# Nanobody variants against a DUF2239 domain-containing protein

Target, a DUF2239 domain-containing protein from Pseudomonadota: MNDPLKAPHALFEGSWLLVRGELRDVVREAVARAGTGADGRPLLLLDDRSGQSVDLDLRGDAAQVLERLRARFPPADAAAVPATRERGRPRLGVVAREVTLLPRHWEWLAAQPGGASAALRRLVEQARRADDGAGDLRQRREAQYRAMLALAGDLPGFEDASRALFAGDAAGFAAHLRQWPGDVGNYLASLSANDAG

Starting nanobody, numbered sequentially along the chain: EVQLQESGGGLVQAGGSLRLSCAASGSTFSDNTVGWYRQAPGKQREVVAVISANGETYYVDSVKGRFTISRDNAKNTVYLQMNSLKPEDTAVYYCNVRHFTSGYREEWGKGTLVTVSS

This is the structural model for those sequences.
């Protein structure tokens, strides 16, 4: 589930999207394209979630490239395994960690329904949900900017598009995206299309 | 929902020509990038040619000068004219529509086999 080689990525040659999907599949395409000597246009690998370009060593065959890439992203699932479960109650996907709070915080938490641990989980969940909308928009906007810089940083209208993006001018931003060649504008627009529906 | 149907595949001698067609139903191509991909036995599916809504085209280097992609929005159809065919062009050819609005998704046809004999 948290396999970094399954994270969504996109591979561009110039302004054209070649493949979009899991990182492992995108890397295989990048290796295949490097072997065929495309028109000298640089290949650009982008992380769909962060908008960051991924710098790859494309020497060798796909297996060698993927092996080197795996070494940069150790399995997240293995790192998430809890170290100890000394309480006697069944676990519902929780992980024990030590936290330090002020005495008045512990006193208040202990008085809450279900005890301190349950109360703290509820508070964290509430804070996450309250933050998700604003945080999501900020993260998507930042991802759009990073991808836009990589794909369109030297194209006419980049500065105006950036201004529109950060001003929240959705219509103006969309208008600038339509001016760019190939799949650049459509890809950048897709980075803002999410569960917001 | 878009449904894509390819036609025009078959067996042809090296140096010959074929024209592939892909017709869409249920929706139109007009605002979408449309293209052709191919998958040879034992290989990953690769892009062959794409055409944007405004008529810009991209070709993989191995087919430049030999293949021509075109679209007829009135017929909701995309074509791939393949000339000077080589045995290495042998593959299943897939029509593809890329949708970027309301999240990225792709629609794929079922594929049509092109076999180029030496």

Every structure and effect on binding described here comes from computation, not experiment.

## CDR2 and CDR3 along the target's strands

S52->T + Y58->H was computed against the starting design, the first parent, and came out strongly negative for binding. In the parent, both CDR2 residues lay against the target's W16. Y58 also packed on the target's E13 and L18 and hydrogen bonded to E13 and R33. Histidine has a shorter reach and threonine adds a methyl group, so either could have disturbed this patch. The variant had no reliable pose.

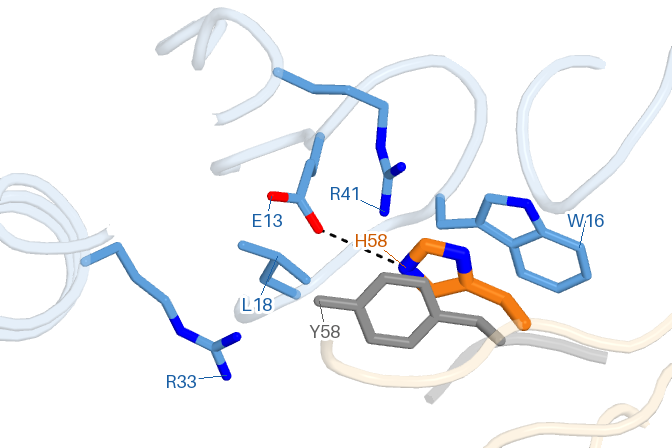
Y58->H near target E13, W16, L18, R33 and R41, with the old side chain gray, the new one orange and target residues blue. Here and below, any dashes link polar atoms that lie close in one sampled model; the text counts only contacts that most of the models share.

F100->I + T101->A was a probable improvement on this target. In CDR3, I100 kept the phenylalanine's contacts with target L17, D183, N186 and Y187, while A101 packed on target N186, where threonine had made no lasting contact. The pose shifted: binder S52 reached target G182, and binder N54 and R98 hydrogen bonded to the target backbone at W180 and L18, respectively. R98 lost its salt bridge to target D183, and Y58 its packing on target E13 and L18. The smaller pair may have let the loop settle differently. This variant became the parent.

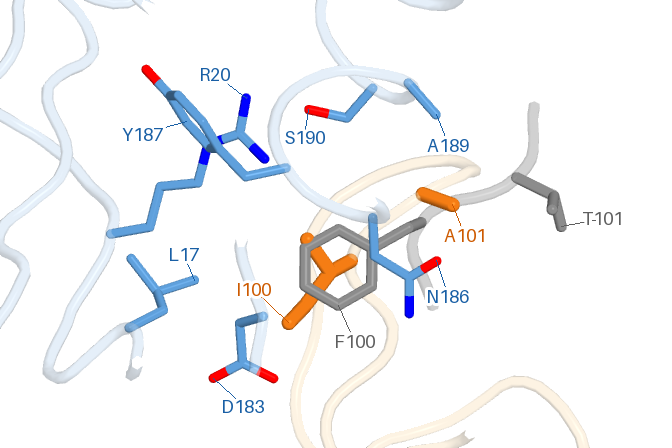
F100->I + T101->A beside target L17, D183, N186 and Y187.

With S52->T + Y104->N, the complex was predicted to form far less readily. The parent's S52 had packed on target W16 and G182, and its Y104, in CDR3, on target L17 and R20. Asparagine offers little of tyrosine's flat packing surface, but no dependable pose emerged to show which replacement mattered.

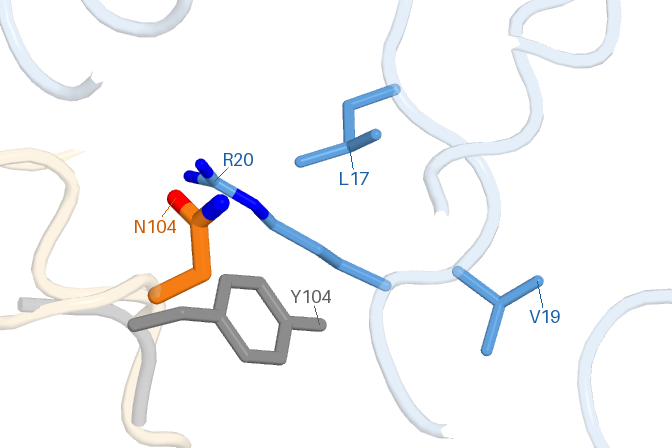
Y104->N near target L17, V19 and R20, with the variant laid onto the parent's pose.

## The binder's loops around target residues 181 to 187

For T33->G + E56->Y, the predicted outcome was a large loss of affinity. T33, in CDR1, had hydrogen bonded to target D183. E56, in CDR2, had rested on target W16 and P181 and hydrogen bonded to the backbone of G182. Glycine has no hydroxyl to offer, and tyrosine is much bulkier than glutamate, so both bonds may have gone. The model could not place this variant with confidence.

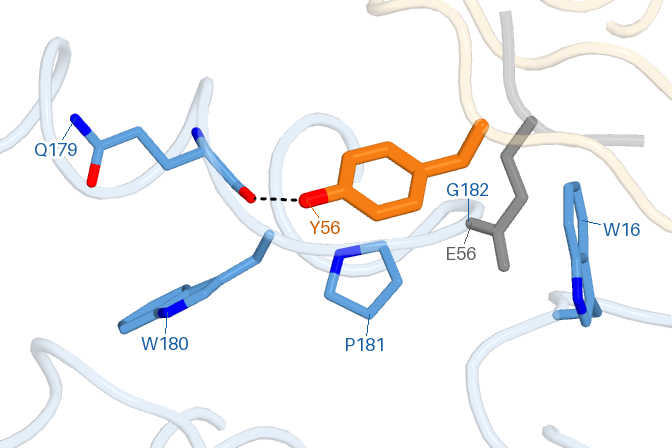
E56->Y beside target W16, P181 and G182.

Predicted binding after D31->Y + I100->T deteriorated sharply, and no credible pose remained. D31, in CDR1, had only grazed target N186, whereas I100 had sat among target L17, D183, N186 and Y187. A smaller, polar threonine would plausibly fill that site less well, though the added tyrosine could also have contributed.

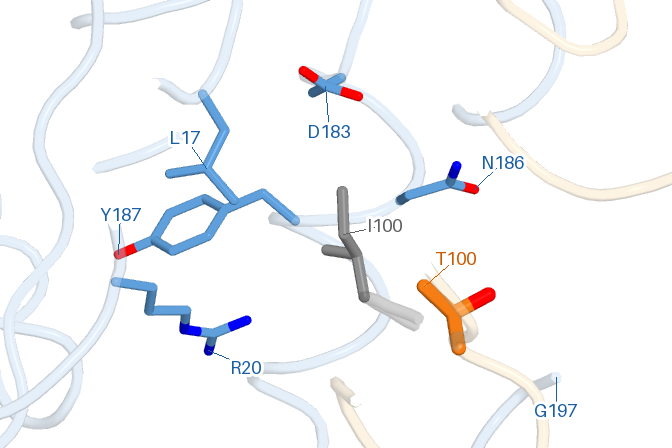
I100->T among target L17, D183, N186 and Y187.

D31->L + I100->A, computed against the parent, was also strongly negative for binding. Leucine removed a charge at the edge of the interface, and alanine cut away most of the side chain that had bridged the target's L17 strand and N186 helix. Lost packing was a likely cause, but the pose was too uncertain to confirm it.

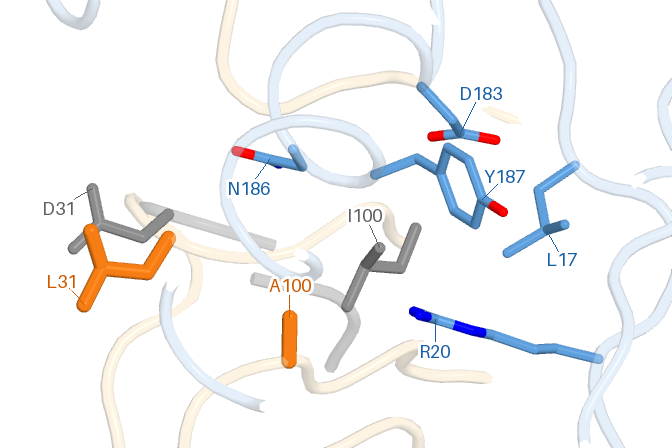
I100->A + D31->L near target L17, D183, N186 and Y187, with the variant laid onto the parent's pose.

## Y104 in CDR3 and the contacts around target W16

V50->I + Y104->L amounted to a probable impairment. I50, in CDR2, still packed on target W16, but L104 lay on target N186 and Y187 instead of L17 and R20. In the shifted pose, framework Y37 and V47 engaged target L18, and Y58 regained its packing on target E13. The binder lost the S52 contact with target G182 and the bonds from N54 and R98 to the target backbone. The new contacts apparently did not make up for those losses.

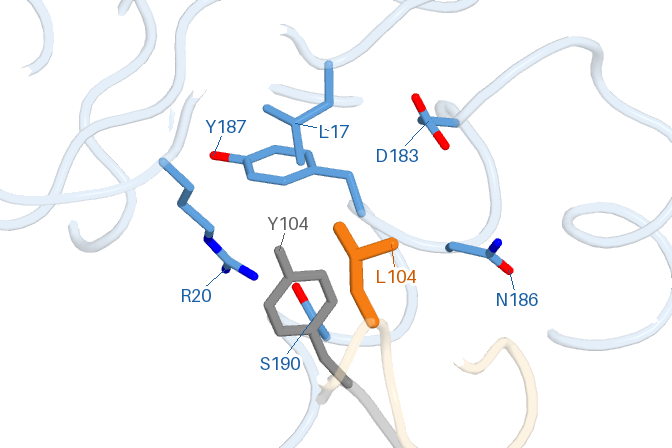
Y104->L near target L17, R20, N186 and Y187, with the parent laid onto the new pose.

After E56->N + Y104->G, the complex was expected to form much less readily. Asparagine is shorter than glutamate and uncharged, and may not have reached the backbone of target G182. Glycine left no side chain to cover target L17 and R20. With no trustworthy pose, the two effects could not be separated.

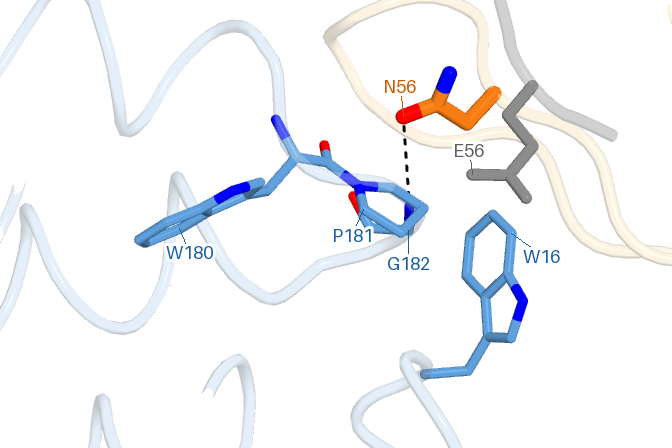
E56->N beside target W16, P181 and G182.

The prediction for S52->T + Y104->R was a steep loss of affinity, with no settled pose. Arginine would have brought a positive charge to where the tyrosine had lain against the target's R20, a possible source of repulsion. However, every variant containing T52 had fared badly, so a poor fit beside target W16 was also possible.

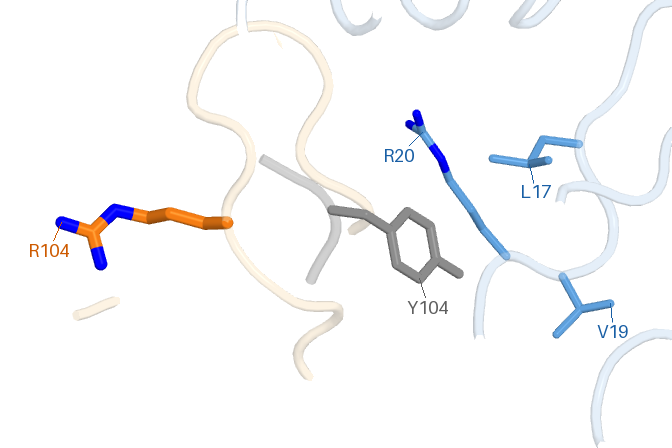
Y104->R near target L17, V19 and R20, with the variant laid onto the parent's pose.

## CDR1 and CDR3 at the target's helix and strand

Modelled binding after D31->N + T33->H worsened greatly, and the binder's placement became unreliable. The first replacement neutralized a residue that scarcely reached target N186. The second exchanged the small hydroxyl-bearing side chain bonded to target D183 for a bulky ring. Together with the G33 variant, this suggested a need for threonine's size and hydrogen bond, although position 33 was never changed alone.

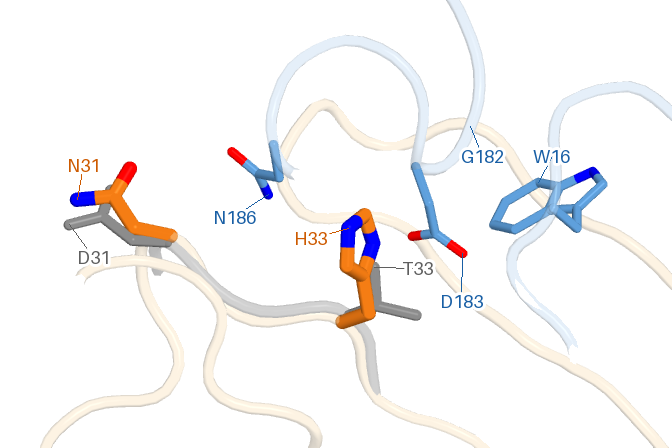
T33->H + D31->N near target W16, G182, D183 and N186, with the variant laid onto the parent's pose.

H99->P, computed against the parent, proved strongly negative for binding. H99, in CDR3, had no persistent target contact, and proline gained one by packing on target R20. But the pose moved, binder I100 came off target L17, and N54 and R98 lost their bonds to the target backbone. Proline restricts the main chain, and in this parent it probably bent the loop in a way that suited its neighbors poorly.

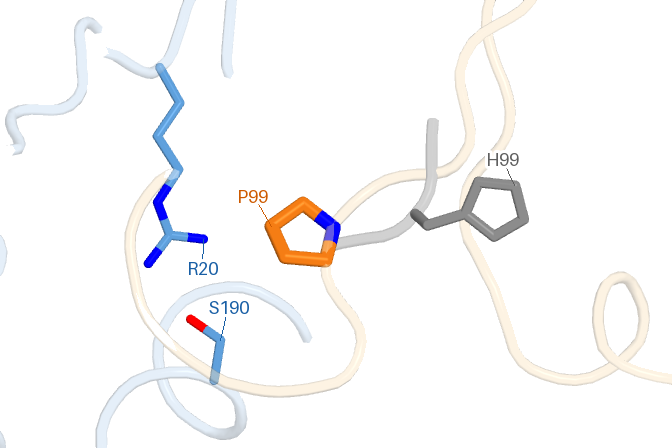
H99->P near target R20 and S190.

Y104->F was a probable impairment, and a severe one. Removing only the hydroxyl from the ring that packed on target L17 and R20 left no convincing pose. The contacts did not explain this: the parent showed no hydrogen bond from that hydroxyl, and the L104 variant had kept a pose without it.

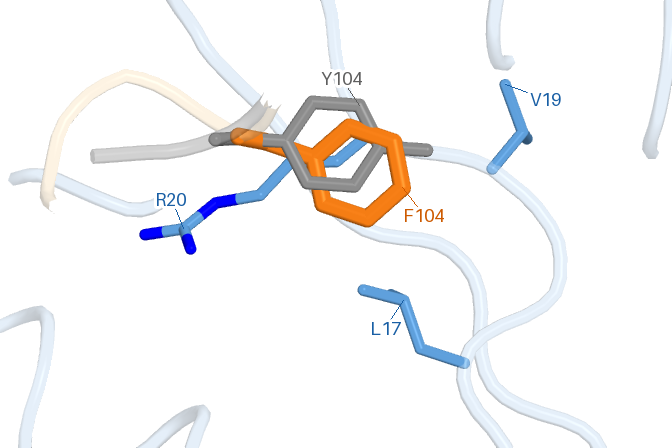
Y104->F near target L17, V19 and R20, with the variant laid onto the parent's pose.

## Position 58 and the target's acidic residues

With Y58->K + A101->G, the complex was predicted to form about as readily as the parent's. Y58 had packed on target W16 and R41. Lysine kept the W16 contact and formed salt bridges with the target's acidic E13 and D39. G101 gave up alanine's packing on target N186 and merely brushed R20 and S190. The backbone of binder I100 gained a hydrogen bond to target R20, while R98 lost its bond to target L18. Gains and losses seemed to cancel, and the parent was retained.

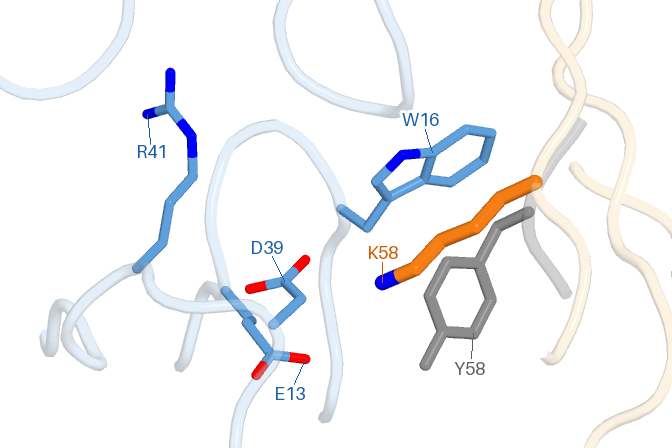
Y58->K among target E13, W16, D39 and R41.

## Positions 98 to 100 in CDR3

For I100->V + Y104->N, the computed result was a large loss of affinity, without a dependable pose. Valine is one carbon short of isoleucine, and asparagine removed the aromatic ring, so both side chains touching target L17 shrank together. N104 had already appeared in a much poorer variant, so this said little about valine itself.

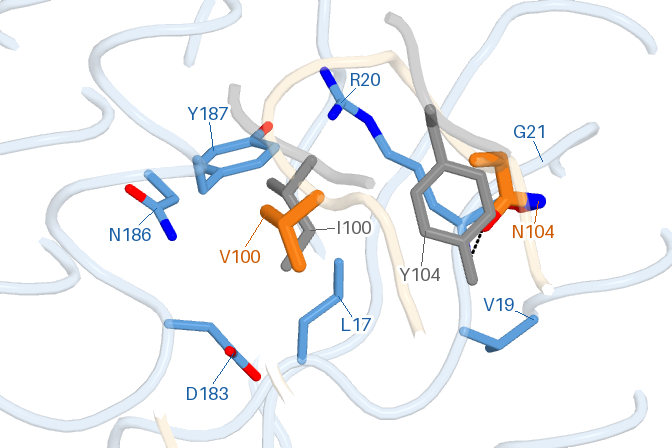
I100->V + Y104->N near target L17, R20, D183, N186 and Y187.

Predicted binding after A53->G + I100->F deteriorated. G53, in CDR2, lost alanine's faint contact with target N186. The restored F100 packed on target L17, N186, Y187 and S190, but not D183. The pose shifted and recovered features of the start, including the salt bridge from R98 to target D183 and an unfavorable approach of framework K64 to target R41. Binder A101 left N186, and N54 and R98 lost their bonds to the target backbone. The larger ring may have undone the parent's fit, though glycine could have shared the blame.

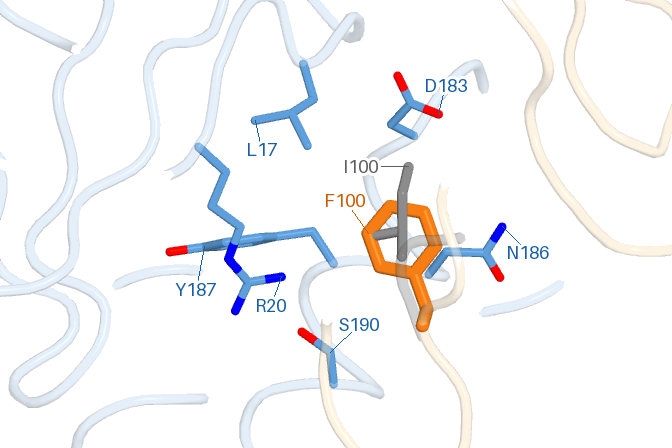
I100->F beside target L17, N186, Y187 and S190.

I100->T, computed alone against the parent, was strongly negative for binding and gave no reliable pose. Threonine was thus enough to cause a large predicted loss without the earlier Y31. It is branched like isoleucine but smaller and polar, which suggested that the site between target L17 and Y187 needed nonpolar bulk.

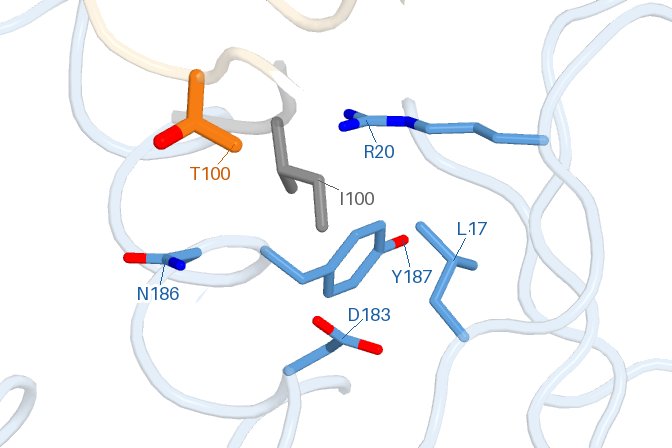
I100->T among target L17, D183, N186 and Y187.

R98->K was a probable improvement. Arginine had hydrogen bonded to the backbone of target L17 and L18, whereas lysine touched them only lightly. Elsewhere, binder N54 gained a hydrogen bond to the backbone of target R178. Lysine keeps the positive charge in a slimmer side chain and may have eased the fit, but the contacts did not fully account for the gain. This variant became the parent.

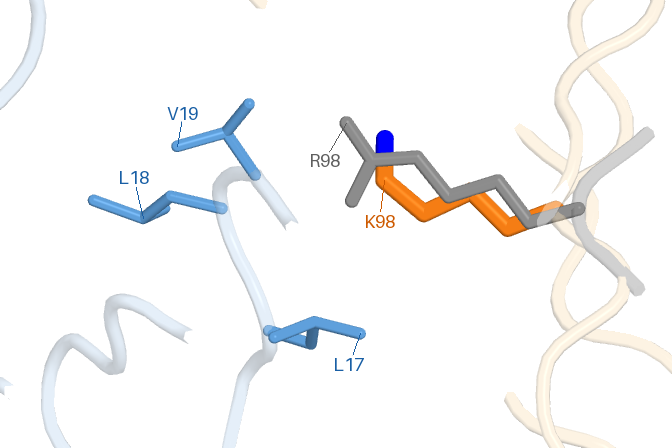
R98->K beside target L17, L18 and V19.

With H99->P + I100->F, the complex was predicted to form more readily than that of the K98 parent. The pose shifted, and the backbone of P99 hydrogen bonded to target N186, where histidine had made no steady contact. F100 left the isoleucine's site by target L17 and Y187 and packed on the helical residues A174, L177, R178, G185, N186 and A189. Binder D31 gained a salt bridge to target R178, and framework Y37 and Q44 bonded to the target backbone at L18 and D25. Contacts from binder N54 to W180, Y58 to R41 and A101 to N186 were lost.

Both replacements had appeared in poorer variants while position 98 was arginine. Here, proline may have shaped the loop so that the ring could reach a new, largely nonpolar site, and K98 may also have been necessary. This variant was kept.

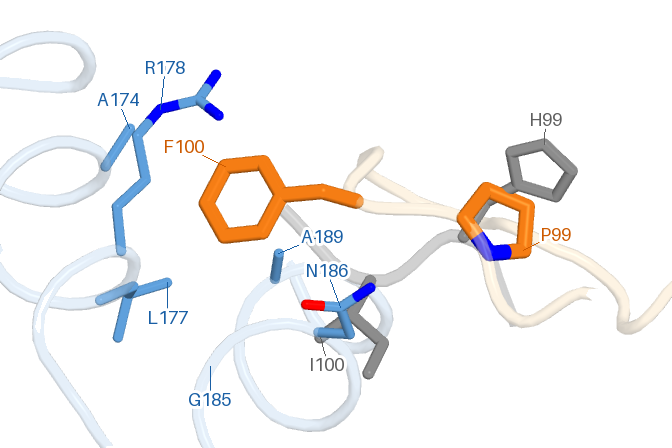
H99->P + I100->F near target A174, L177, R178, G185, N186 and A189, with the parent laid onto the new pose.

## What the target favors in a binder

The best design overall carried R98->K + H99->P + T101->A, with position 100 back at its original phenylalanine. It had a confidently modelled interface and far better predicted binding than the start.

Its sequence: EVQLQESGGGLVQAGGSLRLSCAASGSTFSDNTVGWYRQAPGKQREVVAVISANGETYYVDSVKGRFTISRDNAKNTVYLQMNSLKPEDTAVYYCNVKPFASGYREEWGKGTLVTVSS

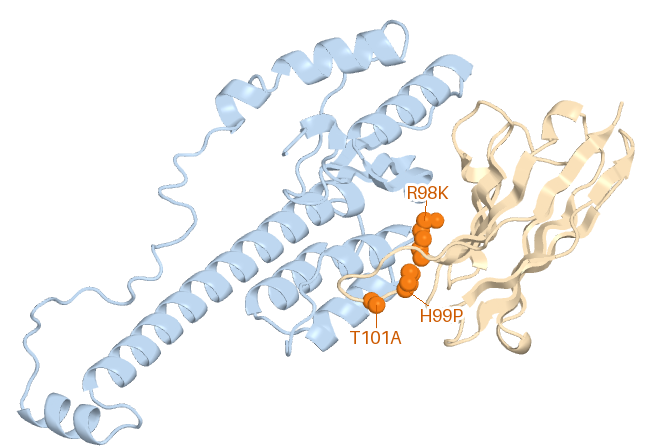
The whole final complex, with the target pale blue, the binder pale orange and side chains that differ from the start as orange spheres.

The predictions favored covering the target's W16 with binder V50, S52, E56 and Y58, and its L18 with framework Y37 and V47. Polar anchors surrounded this packing: binder T33 to target D183, E56 to the G182 backbone, Y58 to E13 and R33, and the acidic D31 and D61 to R178 and R41. Lysine at 58 was tolerated in one paired variant.

In CDR3, they favored lysine over arginine at 98, a sizeable hydrophobic residue at 100, and tyrosine at 104, which finally hydrogen bonded to target R20 and packed on S190. The choice at 100 depended on the loop: isoleucine with A101 suited the site by target L17, while phenylalanine with K98 and P99 suited the helical site around L177.

The predictions argued against small or polar residues at 100, every tested replacement of Y104, and proline at 99 in the R98 and I100 loop. Changes to T33, S52 and E56 also fared badly, though each was seen only alongside another replacement.